The target is large ribosomal subunit protein eL20 from Candidatus Hadarchaeia, or possibly one domain of it.

Target sequence: MQIYRISGWFKQGLFKQKFRREVVALSKEQALERVYSLLGSRHGISRNRIHIEEVVEINPEEVTDPRVLAMLE

Starting nanobody, numbered sequentially along the chain: QVKLEESGGGLVQAGRSLRLSCAASEHFSSIAIMGWFRQAPGKERESVAVIFLKIGSTSYADSVKGRFTISRDNAKKTLYLQMNSLKPEDTAVYYCAAIVKGPRLYYSWGQGTQVTVSS

Computed backbone of the complex, before any changes:
Amino acid sequence: MQIYRISGWFKQGLFKQKFRREVVALSKEQALERVYSLLGSRHGISRNRIHIEEVVEINPEEVTDPRVLAMLE
Amino acid sequence: QVKLEESGGGLVQAGRSLRLSCAASEHFSSIAIMGWFRQAPGKERESVAVIFLKIGSTSYADSVKGRFTISRDNAKKTLYLQMNSLKPEDTAVYYCAAIVKGPRLYYSWGQGTQVTVSS
């Protein structure tokens, strides 16, 4: 189990929408799948329209995403 | 600081079962996530199974799904890994780990227990 910070963008009409998410996952690949699934279900966009710029493993003390912090509560 | 101590490792024949235990020094209310990792010789350490202690949800590596089960006993402050249908590929040092609650989250790791599966 690691914590990944994943950032990138997806197109919404004529504009790029940036995103930054933190996820707990068993692997980098699993972390990416969770981000693709989350963005797909929330925004209704296909995976080929989601562009990943960075995937970084972070220490637990660096977690800032309130969704992750609430899950860990 | 939360301390973790693994036990239950050993030598077993392929196809058999083994149960690992991980004793925590504090009640699970102090811990957000627990899990098992393993490291075989010459390979990177990999996550095997994880449990989110608040909600009880679990996740497993594909290589162990259907064979391994993570569980816990809150009263005994103990995490378990039931390992069924063991294969030689499961041979590794198994580590218990936790993400501990507090002003800042942090990892705590056990020292590891050896599991050897003979053909």

Every structure and every effect on binding described here is a computer prediction, not a measurement.

The first step makes two replacements in the nanobody, I33F in CDR1 and Y107K in CDR3. The template, meaning the best design so far, is the starting sequence, which has no reliable placement on the target, so neither old residue has known partners. The pair is predicted to impair binding. The variant cannot be placed reliably either, and both replacements are dropped.

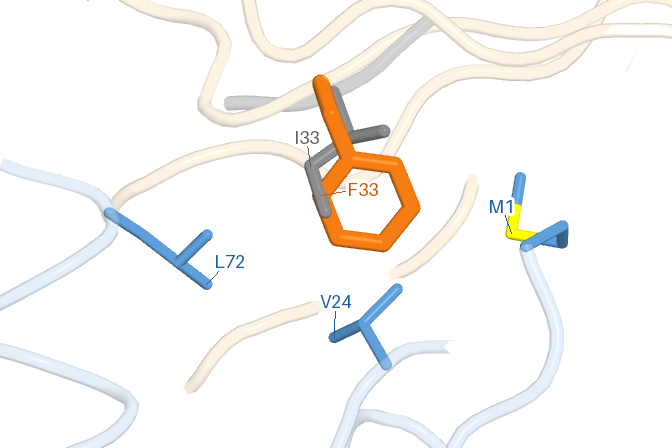
I33F near target M1, V24 and L72, with the old side chain gray, the new one orange and target residues blue. The close-ups each come from a single predicted structure, whose polar contacts are dashed; the text counts only contacts that most of the models share.

Next, Y107D alone exchanges the same CDR3 tyrosine for a short, acidic side chain. This is predicted to impair binding. The binding mode remains uncertain, so contacts offer no explanation.

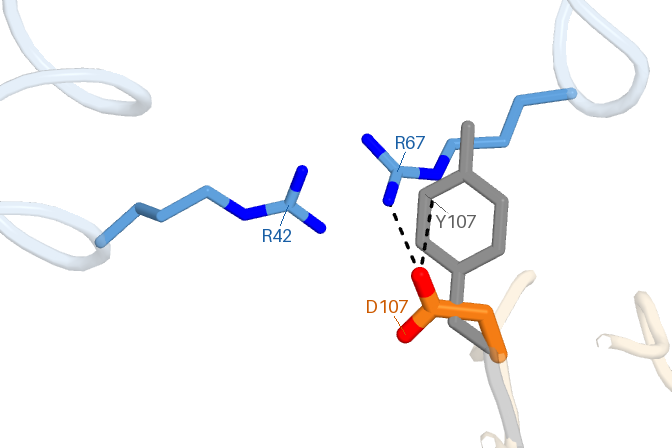
Y107D near target R42 and R67, with the old binder superposed on the new pose.

L105E and Y106G remove two neighboring bulky CDR3 side chains, neither with established contacts. Together they are predicted to impair binding. No dependable complex emerges, and the effect of the added charge cannot be separated from that of the flexible glycine.

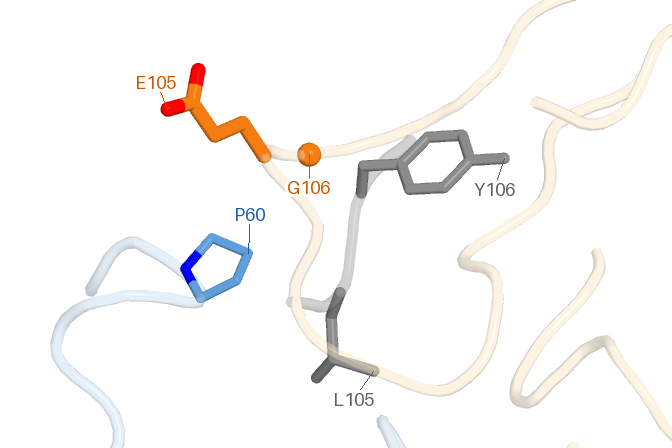
L105E and Y106G near target P60, with the old binder superposed on the new pose.

In the same unplaced loop, L105V shortens the leucine and Y107F removes the tyrosine hydroxyl. These conservative replacements are also predicted to impair binding, again without a trustworthy interface to show why.

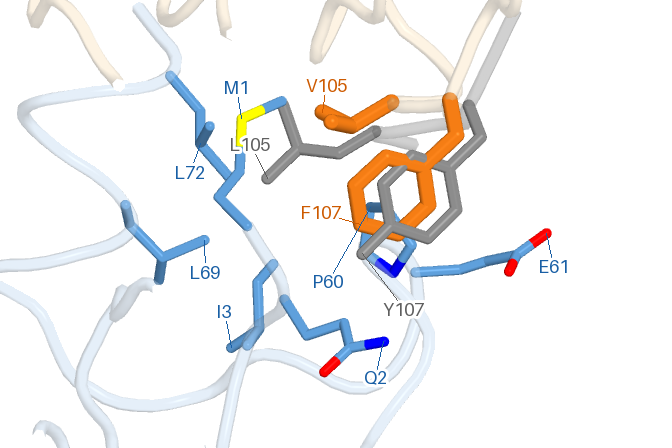
L105V and Y107F with target M1, Q2, I3, P60, E61, L69 and L72.

Y107L keeps the position hydrophobic while giving up its aromatic ring. The change is predicted to impair binding. The nanobody's position is still unresolved, and the tyrosine stays.

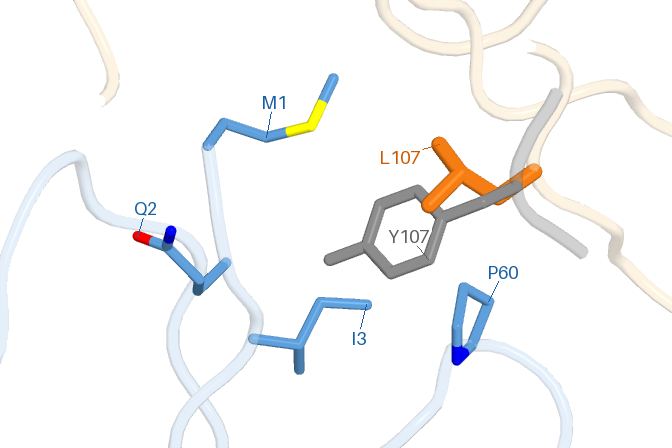
Y107L with target M1, Q2, I3 and P60.

The following step combines Y107D with I99L, which moves the branch point of another CDR3 side chain whose partners are not yet defined. The combination is predicted to impair binding, as the aspartate was alone. With no credible pose, the leucine's contribution is unknown.

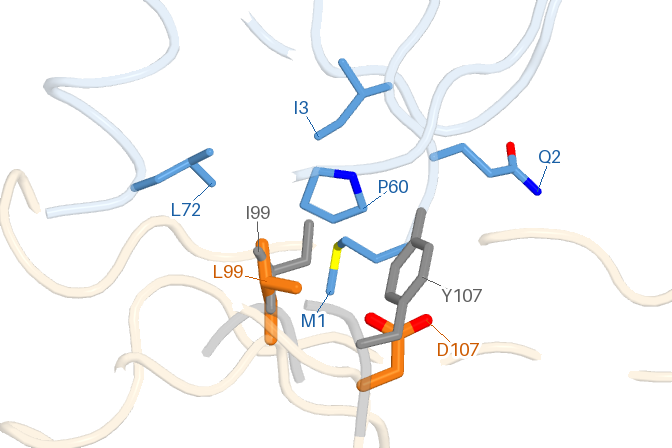
I99L and Y107D with target M1, Q2, I3, P60 and L72.

L105R puts a long, positively charged side chain in place of the CDR3 leucine, which has no assigned contacts. It is predicted to improve binding greatly, and the variant becomes the template. The nanobody now takes up a well-defined position, with R105 lying against target P60 and L72 and hydrogen bonding to the P60 backbone. Arginine probably suits this helical patch because its hydrocarbon stem can cover nonpolar residues while it also supplies a hydrogen bond that a leucine side chain cannot.

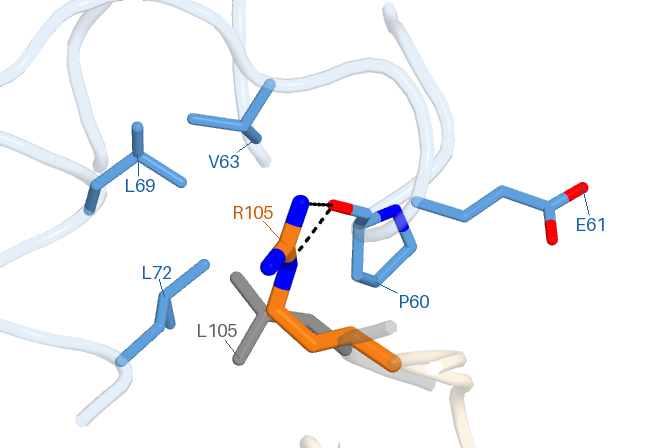
L105R with target P60, E61, V63, L69 and L72.

On this template, S59W in CDR2 is paired with I99V in CDR3. S59 only grazes target L26 and Q30, whereas I99 rests against target I3 and P60. The pair is predicted to impair binding severely, and the defined pose is lost. Tryptophan may crowd the interface, or valine may be too short to span its two partners; this step cannot tell them apart.

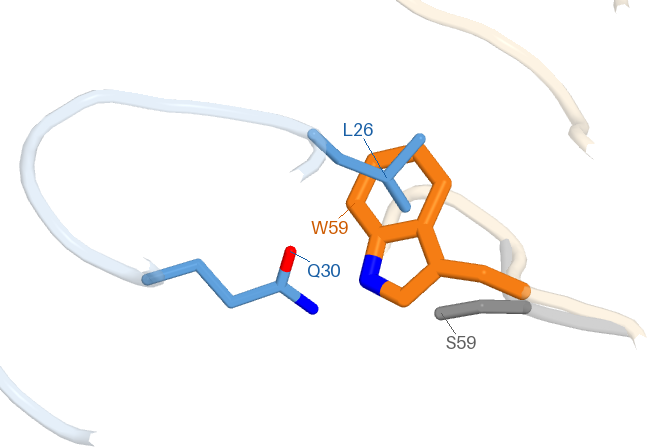
S59W near target L26 and Q30, with the variant superposed on the earlier design's pose.

K101Q neutralizes a CDR3 lysine that lies against E73, the last residue of the target chain. This single replacement is predicted to impair binding sharply. Q101 touches target L72 instead, and nanobody K54 gains a hydrogen bond to the E73 backbone. Although the lysine has no modelled salt bridge, its positive charge plausibly suits this acidic chain end, and it is retained.

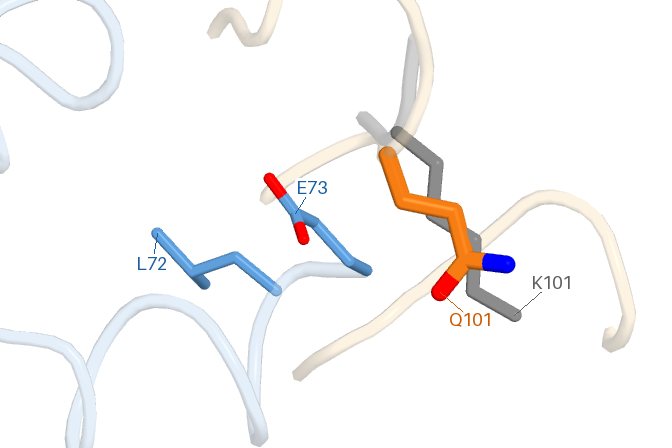
K101Q with target L72 and E73.

R105K and Y107F come next. R105 contacts target P60 and L72 and hydrogen bonds to the P60 backbone, while Y107 also leans on P60. The two replacements are predicted to impair binding. K105 keeps both nonpolar contacts, but the bond to P60 gives way to one between its own backbone and that of target E61. F107 touches target M1 and P60. Positive charge alone may be insufficient at 105, though the missing hydroxyl at 107 could also be responsible.

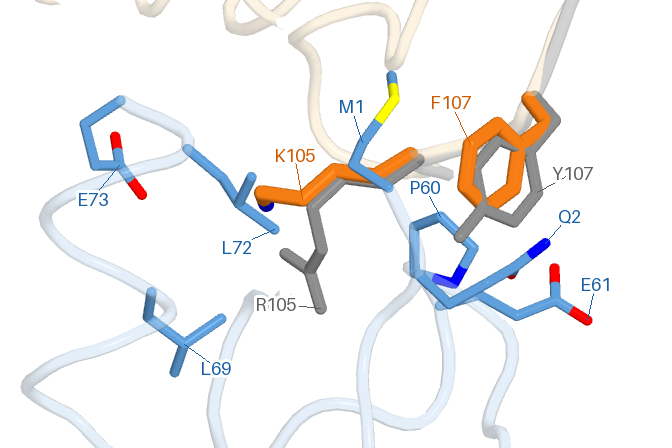
R105K and Y107F with target M1, Q2, P60, E61, L69, L72 and E73.

S59W returns with Y107N, enlarging the serine that skims target L26 and Q30 and removing the ring next to target P60. A large impairment of binding is predicted, with no reliable pose left. Both variants carrying W59 lose the pose, which casts suspicion on its bulk, but each also shrinks a side chain that contacts P60.

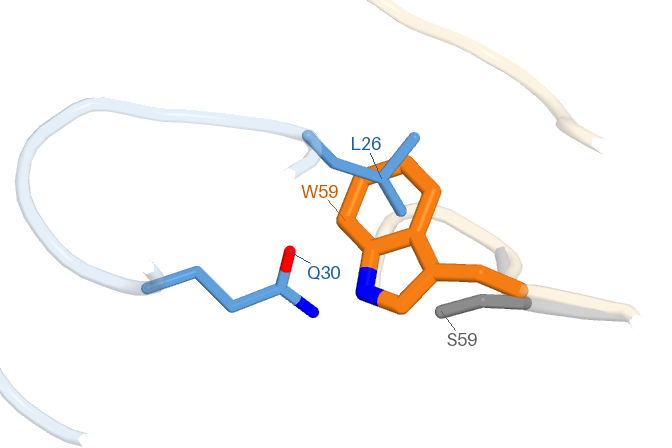
S59W beside target L26 and Q30, with the variant overlaid on the earlier design's pose.

I33F is now tried alone, in a template where this CDR1 isoleucine touches target M1, V24 and L72. It is predicted to leave binding about the same. F33 keeps V24 and L72 and trades M1 for M71. Elsewhere, nanobody K101 reaches target L72 and Y107 hydrogen bonds to the target I3 backbone, while nanobody F52 loses target V24. The gains and losses appear to cancel, and the template keeps I33.

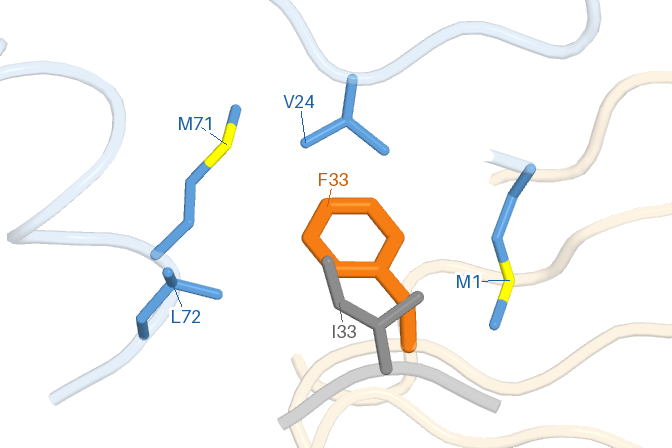
I33F with target M1, V24, M71 and L72.

S59R and A97L enlarge two small residues, the CDR2 serine in light contact with target L26 and Q30 and a CDR3 alanine that just reaches target M1. They are predicted to impair binding strongly. The complex is no longer well defined, possibly because one or both larger side chains lack room.

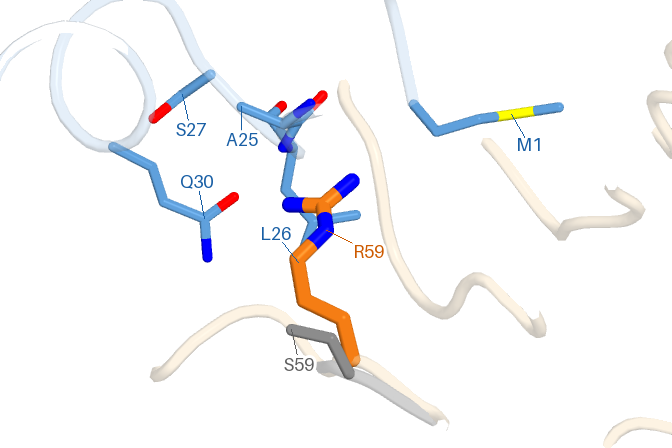
S59R with target M1, A25, L26, S27 and Q30, the variant superposed on the earlier design's pose.

I33L and V50G alter two residues that share target M1 as a partner. I33 also contacts target V24 and L72, and V50, in CDR2, contacts target L26. This pair is predicted to improve binding and is carried forward. L33 now touches only M1, and G50 scarcely meets it. Nanobody F52 and S59 gain contact with M1, and framework F37 with target Q2, while framework S47 loses its hydrogen bond to the target L26 backbone. Removing the valine may let the target's N-terminus settle more closely into the nanobody, although neither replacement is tested alone.

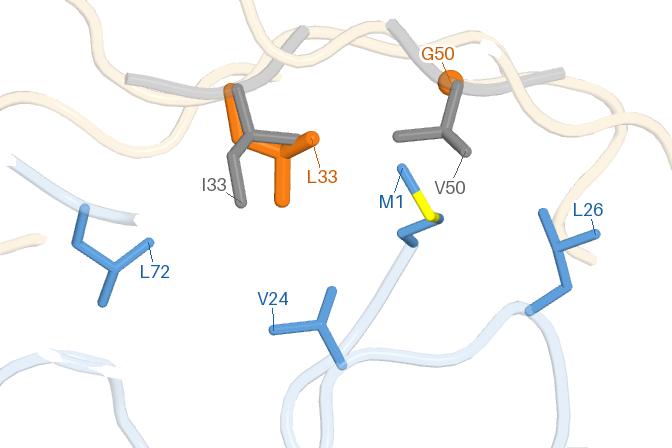
I33L and V50G with target M1, V24, L26 and L72.

Y106W enlarges a CDR3 ring that has only marginal contact with target P60. Binding is predicted to be greatly impaired, and the nanobody can no longer be placed with confidence. So light a contact does not explain the result; the tyrosine may help shape the loop that presents R105.

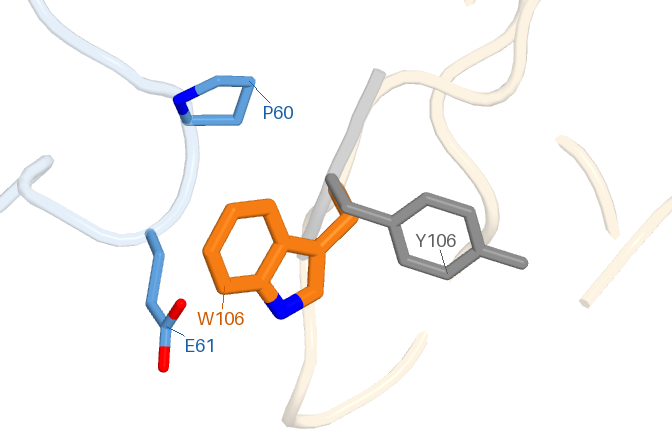
Y106W with target P60 and E61.

A32V adds two methyl groups to a CDR1 alanine that sits against target L72. This, too, is predicted to impair binding heavily. V32 still touches L72, and nanobody R104 even gains a salt bridge to target E61. The contacts do not account for the loss, though a branched side chain could fit poorly in a space suited to alanine.

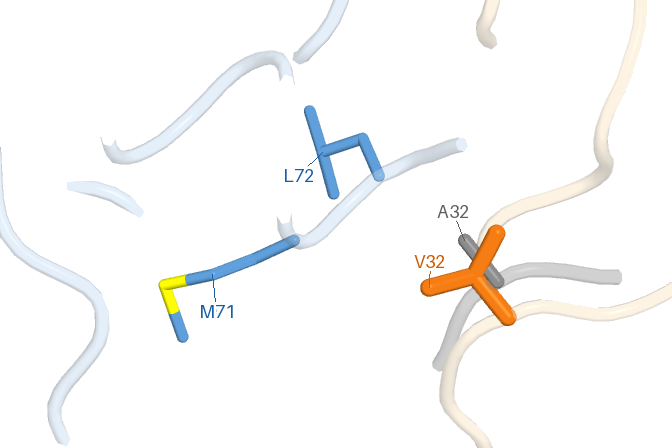
A32V with target M71 and L72.

L33F and Y107F place phenylalanines where the leucine meets target M1 and the tyrosine meets target P60. The pair is predicted to impair binding substantially. Both contacts survive, framework S47 gains a hydrogen bond to target Q2, and nanobody R104 forms a salt bridge with target E61. However, nanobody S59 loses target M1 and I99 loses target I3. The fit around the N-terminus may have loosened. F33 was tolerated while V50 was present, so the cause could be its new surroundings, F107, or both.

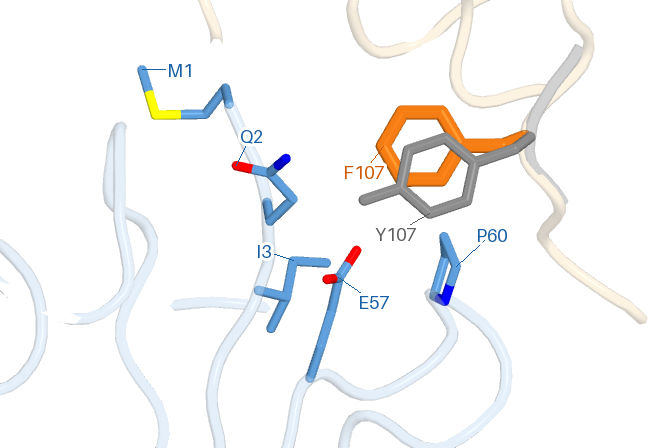
Y107F with target M1, Q2, I3, E57 and P60.

G35S adds a small polar side chain at a CDR1 position with no consistent target contact, and Y107W enlarges the ring against target P60. Together they are predicted to improve binding, and both enter the template. S35 hydrogen bonds to the target M1 backbone and W107 spans target Q2 and P60, while framework F37 loses contact with M1. The serine may secure the chain end as the broad indole bridges strand and helix, but their separate contributions are unknown.

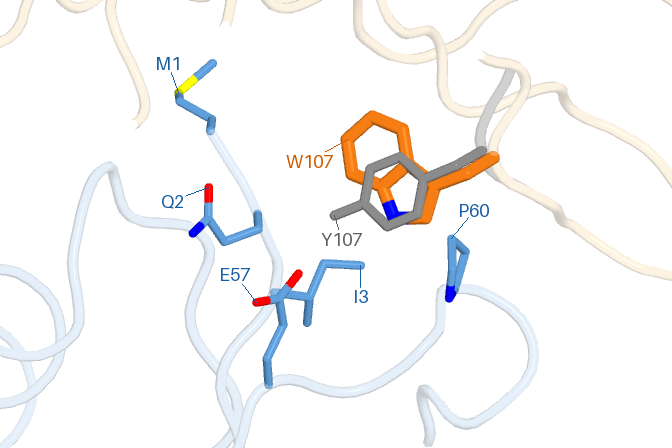
Y107W with target M1, Q2, I3, E57 and P60.

S59Y and W107I change the serine that now contacts target M1 and L26 and the tryptophan lying across target Q2 and P60. They are predicted to impair binding, and the template stands. Y59 keeps only M1, and I107 only P60. Framework F37 regains M1 and framework R45 forms a salt bridge with target E57, but these apparently do not offset the lost coverage of L26 and Q2.

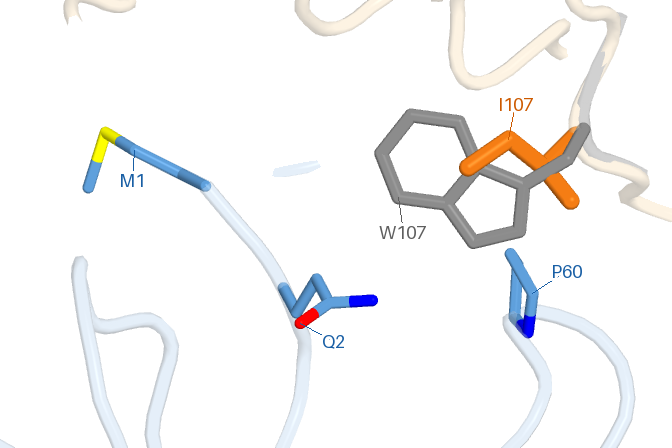
W107I with target M1, Q2 and P60.

The best design overall carries I33L, G35S, V50G, L105R and Y107W. It has a confidently modelled interface and is predicted to bind far better than the starting nanobody.

Final sequence: QVKLEESGGGLVQAGRSLRLSCAASEHFSSIALMSWFRQAPGKERESVAGIFLKIGSTSYADSVKGRFTISRDNAKKTLYLQMNSLKPEDTAVYYCAAIVKGPRRYWSWGQGTQVTVSS

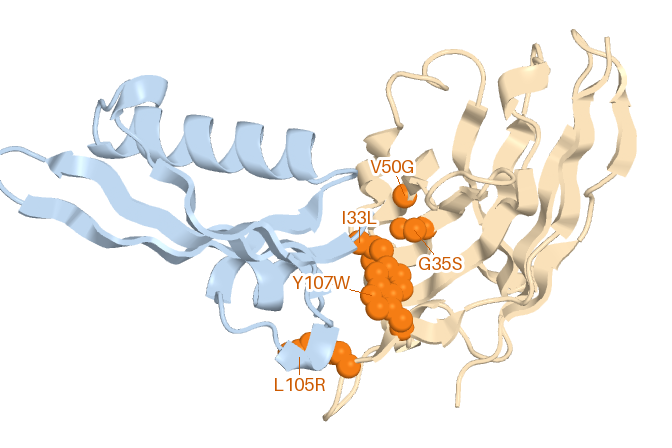
The final complex, with the target pale blue, the nanobody pale orange and side chains that differ from the start shown as orange spheres.

The predictions favor a binder that holds the target's N-terminus and the adjacent P60–L72 patch together. On that patch, they favor arginine at nanobody position 105, the only single replacement predicted to improve binding, which combines nonpolar contact with a backbone hydrogen bond. Nanobody I99 links target I3, P60 and L72, and a broad aromatic residue, W107, covers target Q2 and P60. The models also prefer a small A32 against target L72, a positive K101 beside target E73, and tyrosine over tryptophan at 106. Nanobody R104 lies against target E61.

Around target M1, the favored arrangement offers both room and hydrophobic contact. Nanobody G50 leaves space, L33 and F52 meet the methionine, and S35 and S47 hydrogen bond to its backbone. F52 also covers target V24 and M71, S47 and S59 reach target L26, and framework F37 meets target Q2. The support for L33, S35, G50 and W107 comes only from paired replacements, and contacts at either chain end could differ if the target is part of a longer protein.

The predictions argue against A32V, K101Q and Y106W, each tested alone. They also disfavor bulky residues at 59, though these were always tried with a second change, and every variant with a residue smaller than tyrosine at 107 is predicted to bind less well than its template. Extra salt bridges to target E57 or E61 appear only in variants with impaired predicted binding, so they are a poor reason to give up close fit around target M1, P60 and L72.